Target, phospholipase D from Nitrosomonadales: MTVSNIARWASALGGLLAVTASWALEPMATPLAAPVTANVRVAFTPGDDAAGQIIDAIRQARKQVLVQAFSFTHDGIARALIDAHKRGIDVKLIADTEQTGKMKREQVTGMARAGVPVWLDGEHQSAHNKVMVIDAGQPSALIVTGSYNFTRAAQHKNAENVVFIGGNDVLVRSYVANWQRHFAHSRPLVLH

Starting binder, a 64-residue minibinder: SNRTIYMTVTIDPDPDKVDEDGFPSEYTITVTPTDPYDDDDDLEADKERVAKIIAETLGLTEVS

In silico complex, binder last:
């Protein structure tokens, strides 16, 4: 066989083609100093009912839902957040200033009119996060993240993923800290 | 959805791979199904999909 290390891999049938991959930390990412264990659930669109799973997660919230949104036009998800707020859940939303201002069917203003505390983040070229942090500090804590904007297009037209991450307080605290960092420079939405 | 994927994911820093400041620079991602799988090929495909999604979420890029 070849005189290189390839001989060890090429001789070992297809089973060794599944050798565990290593993952390098990107230069701007935060290192994890200790092992992290999490429970993960994934929905893929089109095909999976990602909106329904997001709505169910909001409905199960016991204490708090922190939201960061770029585009928010999905009326069902907006209604779930409004209903959670009416239930006494601490719902707080940060949305992108420019995207919210230009979207015809944006739901952010309607949520604010319903009493949901809303801020607009205009400090970045795009406030492009699509994140919910549910029940931070509780056993039920859950991160909702991925490529999925809270829009009908993300549910029906775009190829998206939605990731639900639970069971790890380190990850949850990181997401809360990020929300708070962006909150610190966001401005309250003014209703006219 | 018709099929919800449930996994336990462990992200372990490689103790031999550190940056110039001594912080971990490489990791192993281990994905274990929470429920039994009927098909091994489906299981391996779902593990790879979950690992990639978690890696992207945490700012990790596959080395090899």
């Amino acid at each position: 066989m070849t005189v290189s290390n390839i001989a060890r891999w090429a001789s070992a049938l297809g089973g060794l083609l599944a050798v565990t991959a290593s993952w390098a930390l990107e230069p701007m990412a935060t290192p994890l100093a200790a092992p992290v264990t999490a429970n993960v659930r994934v929905a893929f669109t089109p095909g999976d009912d990602a909106a329904g799973q997001i709505i169910d997660a909001i409905r199960q919230a016991r204490k708090q839902v922190l939201v960061q949104a770029f585009s928010f036009t999905h009326d069902g998800i907006a209604r779930a957040l409004i209903d959670a707020h009416k239930r006494g859940i601490d719902v707080k939303l940060i949305a992108d200033t420019e995207q919210t201002g230009k979207m015809k069917r944006e739901q952010v203003t309607g949520m604010a009119r319903a009493g949901v505390p809303v801020w607009l983040d205009g400090e970045h070229q795009s406030a492009h996060n699509k994140v919910m942090v549910i029940d931070a500090g509780q056993p039920s804590a859950l991160i909702v993240t991925g490529s999925y904007n809270f829009t009908r297009a993300a549910q029906h037209k775009n190829a998206e993923n939605v990731v639900f991450i639970g069971g790890n307080d380190v990850l949850v605290r990181s997401y809360v800290a990020n929300w708070q960092r962006h909150f610190a420079h966001s401005r309250p939405l003014v209703l006219h | 959805s018709n099929r919800t994927i449930y996994m336990t994911v462990t992200i372990d820093p490689d103790p031999d791979k550190v940056d110039e400041d001594g912080f971990p620079s490489e990791y192993t991602i281990t994905v274990t199904p929470t429920d039994p799988y009927d098909d091994d090929d489906d299981l391996e495909a779902d593990k790879e999909r979950v690992a990639k999604i978690i890696a992207e979420t945490l700012g990790l890029t596959e080395v090899s």

The binder's first strand pairs with target residues V36 to V40, while its helix lies against target V40, V42, F44, V163, I165, L171 and Y175. Structures and outcomes here come from computation, not experiment. Each step changes the reference, the best binder so far.

## Step 1: I5D+T8S+G59K

In the first strand, I5 rests on target F44 and T8 hydrogen-bonds to target N39; loop residue G59 makes a backbone hydrogen bond with target E26. The variant's predicted grip loosens. No reliable pose emerges, and the three effects cannot be separated.

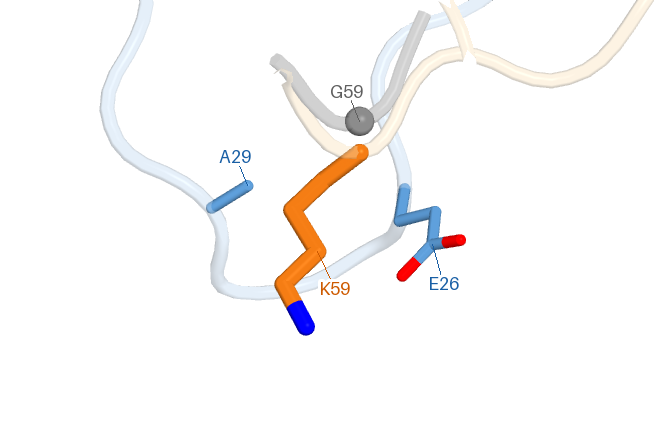
G59K with target E26 and A29 (old side chain gray, new orange, target blue). The close-ups each come from a single predicted structure, whose polar contacts are dashed; some don't hold up in repeat predictions, and the text doesn't count them.

## Step 2: S1Y

S1, at the binder's N-terminus, grazes target D48. S1Y is predicted to leave the binder about equally potent. The tyrosine finds no lasting partner, so its ring apparently adds nothing. The reference stands.

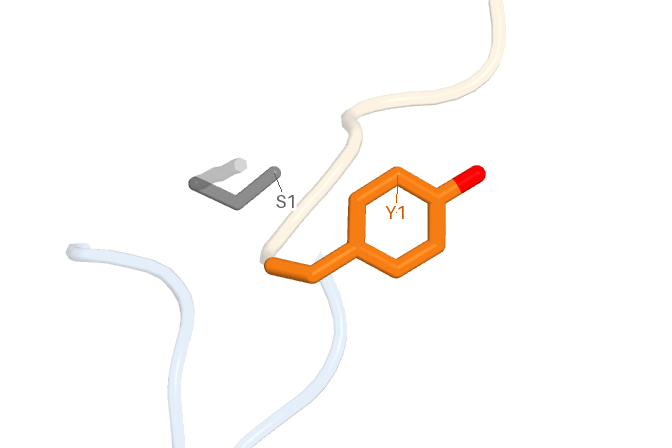
S1Y, with the old binder overlaid on the new pose.

## Step 3: I54R

Helix residue I54 sits against target V40 and I165. With I54R, the binder is expected to bind far more loosely. The pose becomes uncertain, probably because a long, charged side chain suits this hydrophobic patch poorly.

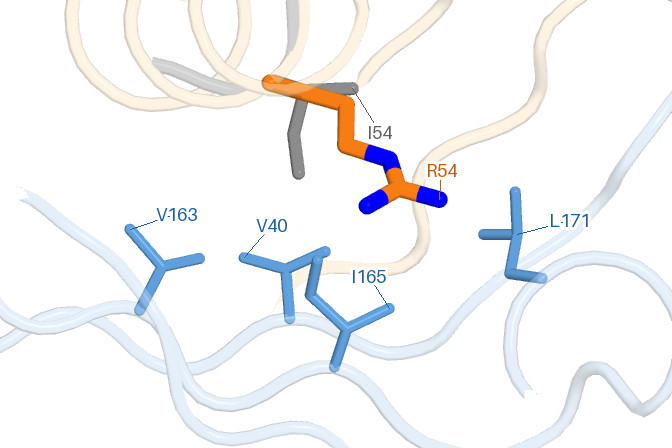
I54R overlaid on the earlier pose, with target V40, V163, I165 and L171.

## Step 4: D35K

D35 lies in a loop without steady target contact. D35K seems to leave predicted affinity higher, and becomes the reference. K35 also lacks a steady partner, but binder R3 and T4 gain hydrogen bonds to target D48. The contacts do not explain this indirect effect.

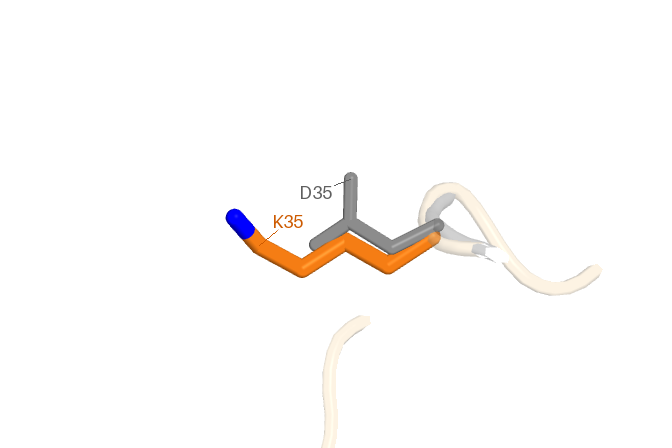
D35K, with the old binder overlaid on the new pose.

## Step 5: E62L

E62, in the binder's tail, touches target A21 and W23. The modelled grip neither tightens nor loosens appreciably, so E62L is not kept. Leucine retains only W23. As the pose shifts, binder I53 gains target N161, while backbone bonds to target W23 and L25 disappear; gains and losses may cancel.

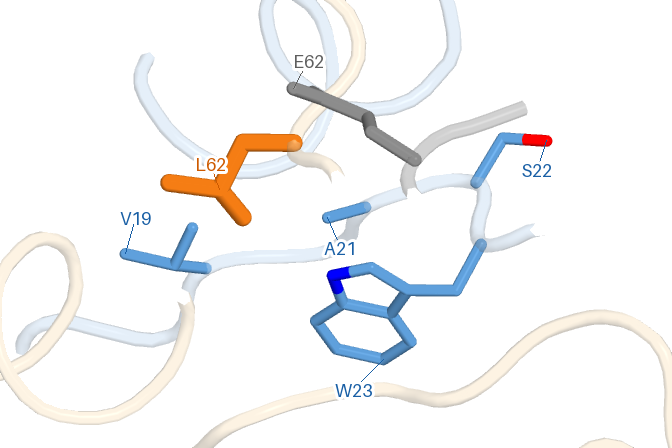
E62L with target V19, A21, S22 and W23.

## Step 6: Y6N+K47G+A55G

Strand residue Y6 leans on target R41. In the helix, K47 brushes target L17 and A55 meets target W23. Together the changes are predicted to render the binder far less potent. All three new residues barely reach the target, and the bonds to target D48 vanish. Glycines may also destabilize the helix, but no single change can be blamed.

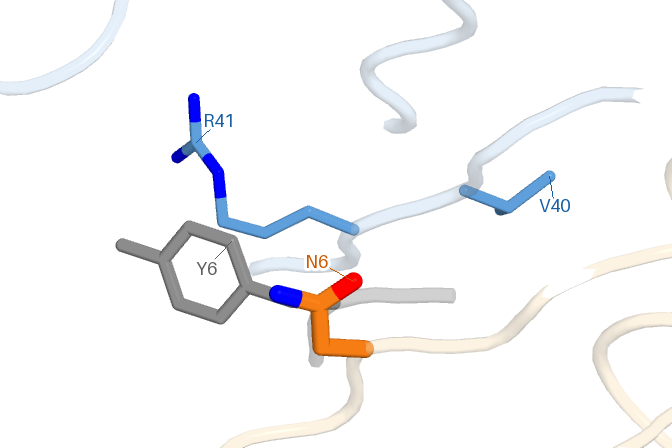
Y6N with target V40 and R41.

## Step 7: I5D

I5 now contacts target V42 and F44 and makes a backbone bond with V42. With aspartate there, the binder is computed to bind much more loosely. No dependable pose remains. Placing a carboxylate against these nonpolar residues is probably costly, and may contribute to the result of step 1.

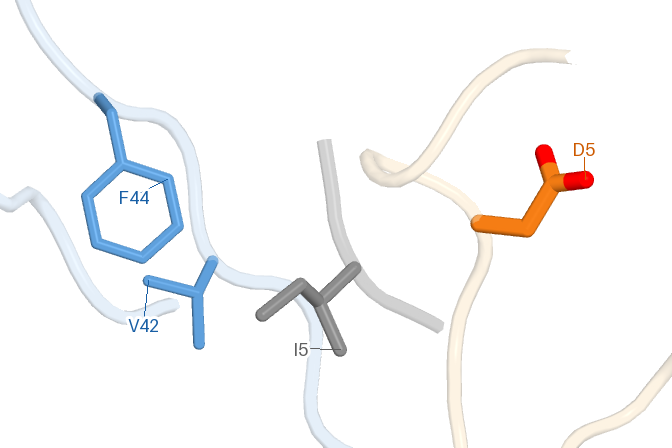
I5D overlaid on the earlier pose, with target V42 and F44.

## Step 8: Y6D

Y6 lies against target R41. It would seem that Y6D leaves predicted affinity lower. Aspartate still touches R41 but forms no salt bridge, and binder R3 and T4 lose their bonds to target D48. The aromatic ring may support the arginine better than a short acid does.

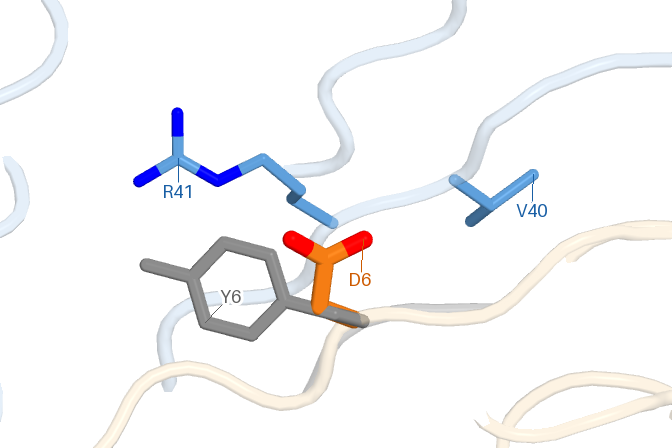
Y6D with target V40 and R41.

## Step 9: D38A

Loop residue D38 has no steady target contact. The D38A variant's predicted grip is about the same. Alanine likewise finds no partner, suggesting that this position contributes little. The reference keeps D38.

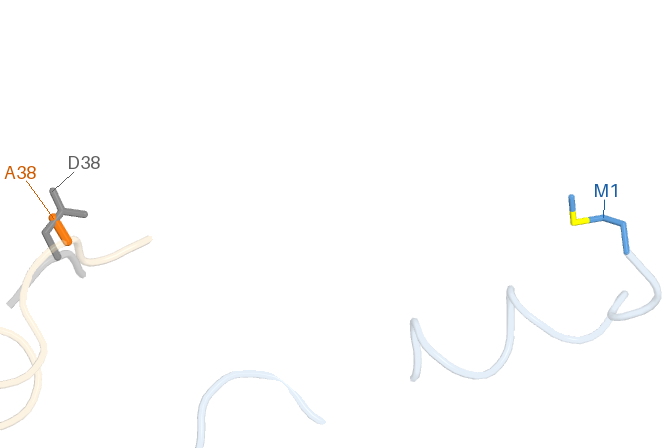
D38A with target M1.

## Step 10: E26D

Binder E26, in a loop, hydrogen-bonds to target S22 and touches target A24. E26D is predicted to make the binder more potent, and is carried forward. In a shifted pose, D26 forms a salt bridge with target R8 and binder L58 reaches target Y175. These gains plausibly outweigh the lost backbone bonds to target W23 and L25.

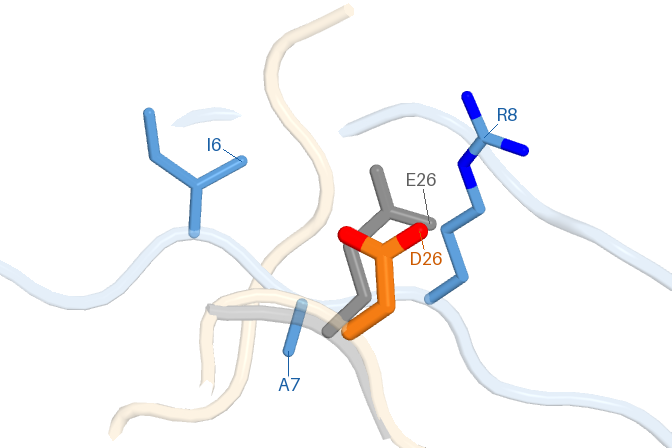
E26D with target I6, A7 and R8, the old binder overlaid on the new pose.

## Step 11: D12T+F23E+T34V

Strand residue D12 contacts target P35, loop residue F23 rests on target P31, and T34 has no steady partner. With all three changes, the binder is expected to bind more tightly, and this becomes the reference. T12 only skims P35, E23 keeps P31, and V34 stays unengaged. The pose shifts, shedding contacts with target N39, I165 and L171. The contacts do not explain the gain, and no change can take sole credit.

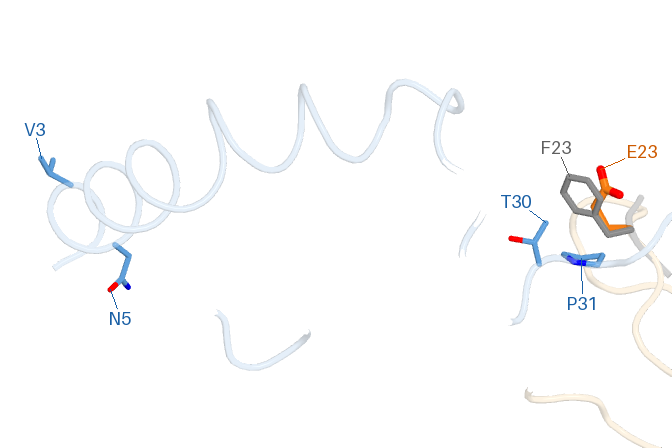
F23E with target V3, N5, T30 and P31.

## Step 12: T57I

Helix residue T57 lightly touches target T145, V163 and Y175. T57I appears to lower predicted affinity. Isoleucine fits more closely against all three, and backbone bonds to target W23 and L25 return, but binder I11 loses its packing against target V36 and L58 leaves Y175. The extra bulk may unsettle the fit elsewhere.

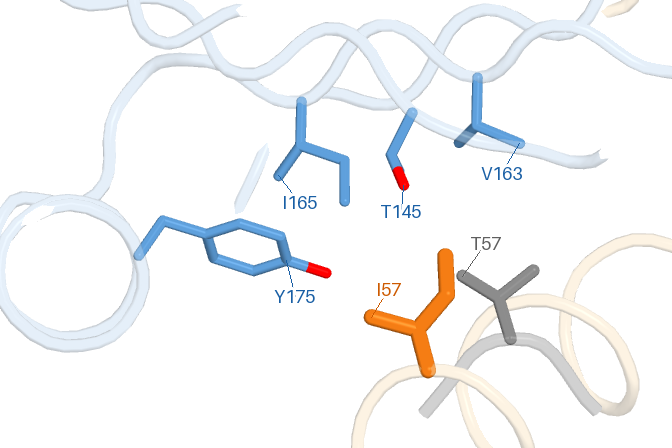
T57I with target T145, V163, I165 and Y175.

## Step 13: Y6D+V18K+E23D

Y6 meets target R41, loop residue V18 has no steady contact, and E23 touches target P31. The modelled grip loosens. D6 and D23 keep those partners, D23 adds a salt bridge to target R8, and K18 stays free. However, the pose shifts and binder T4 loses its hydrogen bonds to target D48 and Q53, echoing step 8.

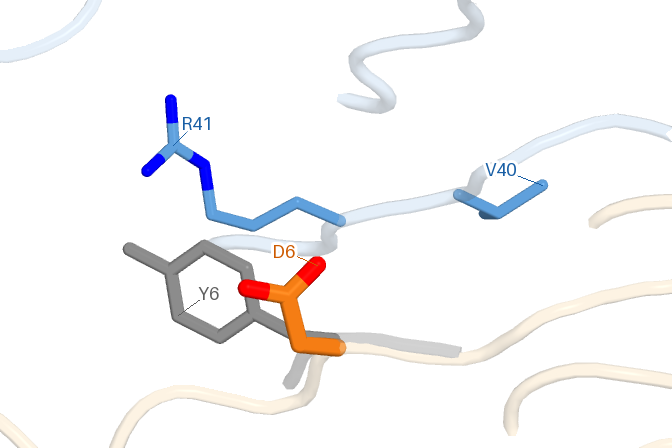
Y6D with target V40 and R41, the old binder overlaid on the new pose.

## Step 14: Y6D

Y6, still against target R41, now changes alone. Y6D is predicted to render the binder less potent than the reference. D6 stays on R41 and the helix regains target I165 and L171, but T4 again loses D48 and Q53. This change could therefore account for step 13, perhaps by loosening the binder's N-terminal segment.

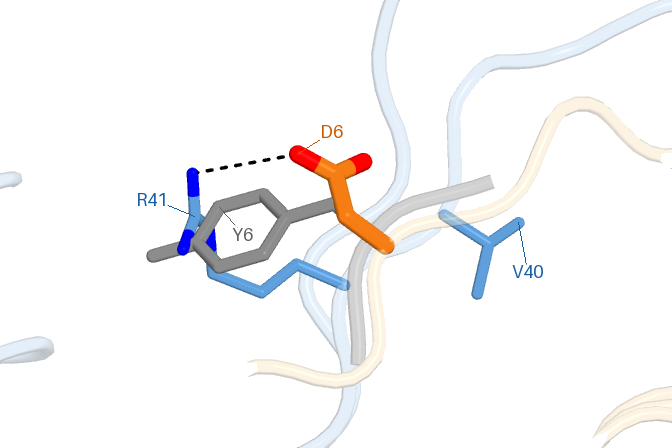
Y6D with target V40 and R41.

## Step 15: I54E

I54 rests on target V40. With glutamate there, the binder is computed to bind far more loosely. As with arginine, no trustworthy pose results, suggesting that this patch tolerates neither charge.

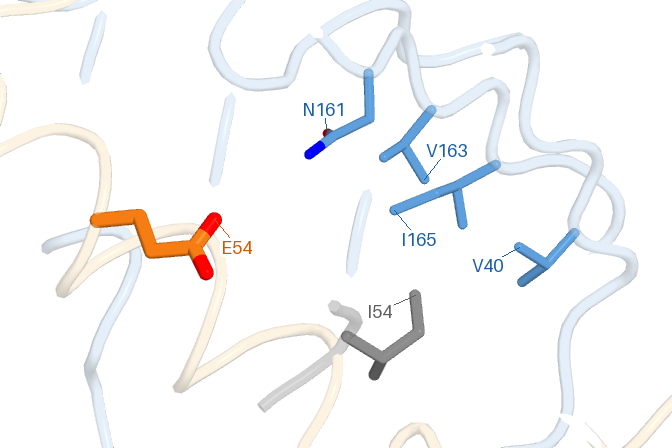
I54E overlaid on the earlier pose, with target V40, N161, V163 and I165.

## What the target wants

The best design comes from step 11 and carries D12T+F23E+E26D+T34V+D35K. Its modelled interface is confident, and its predicted binding far exceeds that of the start.

Final binder: SNRTIYMTVTITPDPDKVDEDGEPSDYTITVTPVKPYDDDDDLEADKERVAKIIAETLGLTEVS

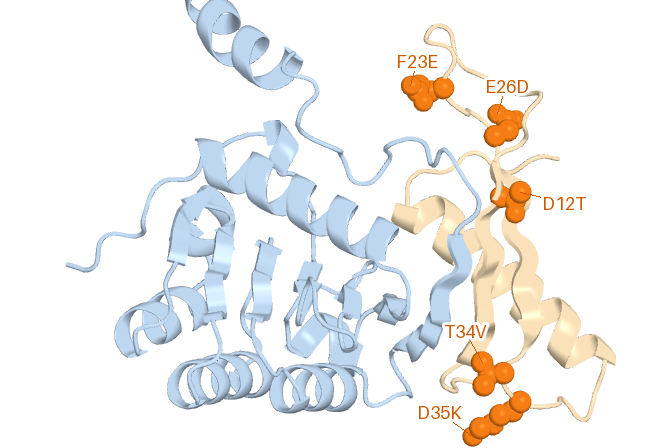
The final complex, with the target pale blue, the binder pale orange and changed side chains as orange spheres.

The predictions favor a binder strand that pairs with target V36, A38, V40 and V42 through binder I11, V9, M7 and I5. They favor hydrophobic side chains at binder positions 5 and 54, against target F44 and V40, with I53 and L58 also covering target F44 and Y175. At the edge, they favor tyrosine at binder position 6 beside target R41, and the polar T4 bonding to target D48 and Q53. Aspartate is preferred to glutamate at binder position 26, although its salt bridge is not evident in the final model.

The changes to avoid, by these predictions, are aspartate at binder positions 5 or 6, either charge at 54, and the bulkier isoleucine at 57.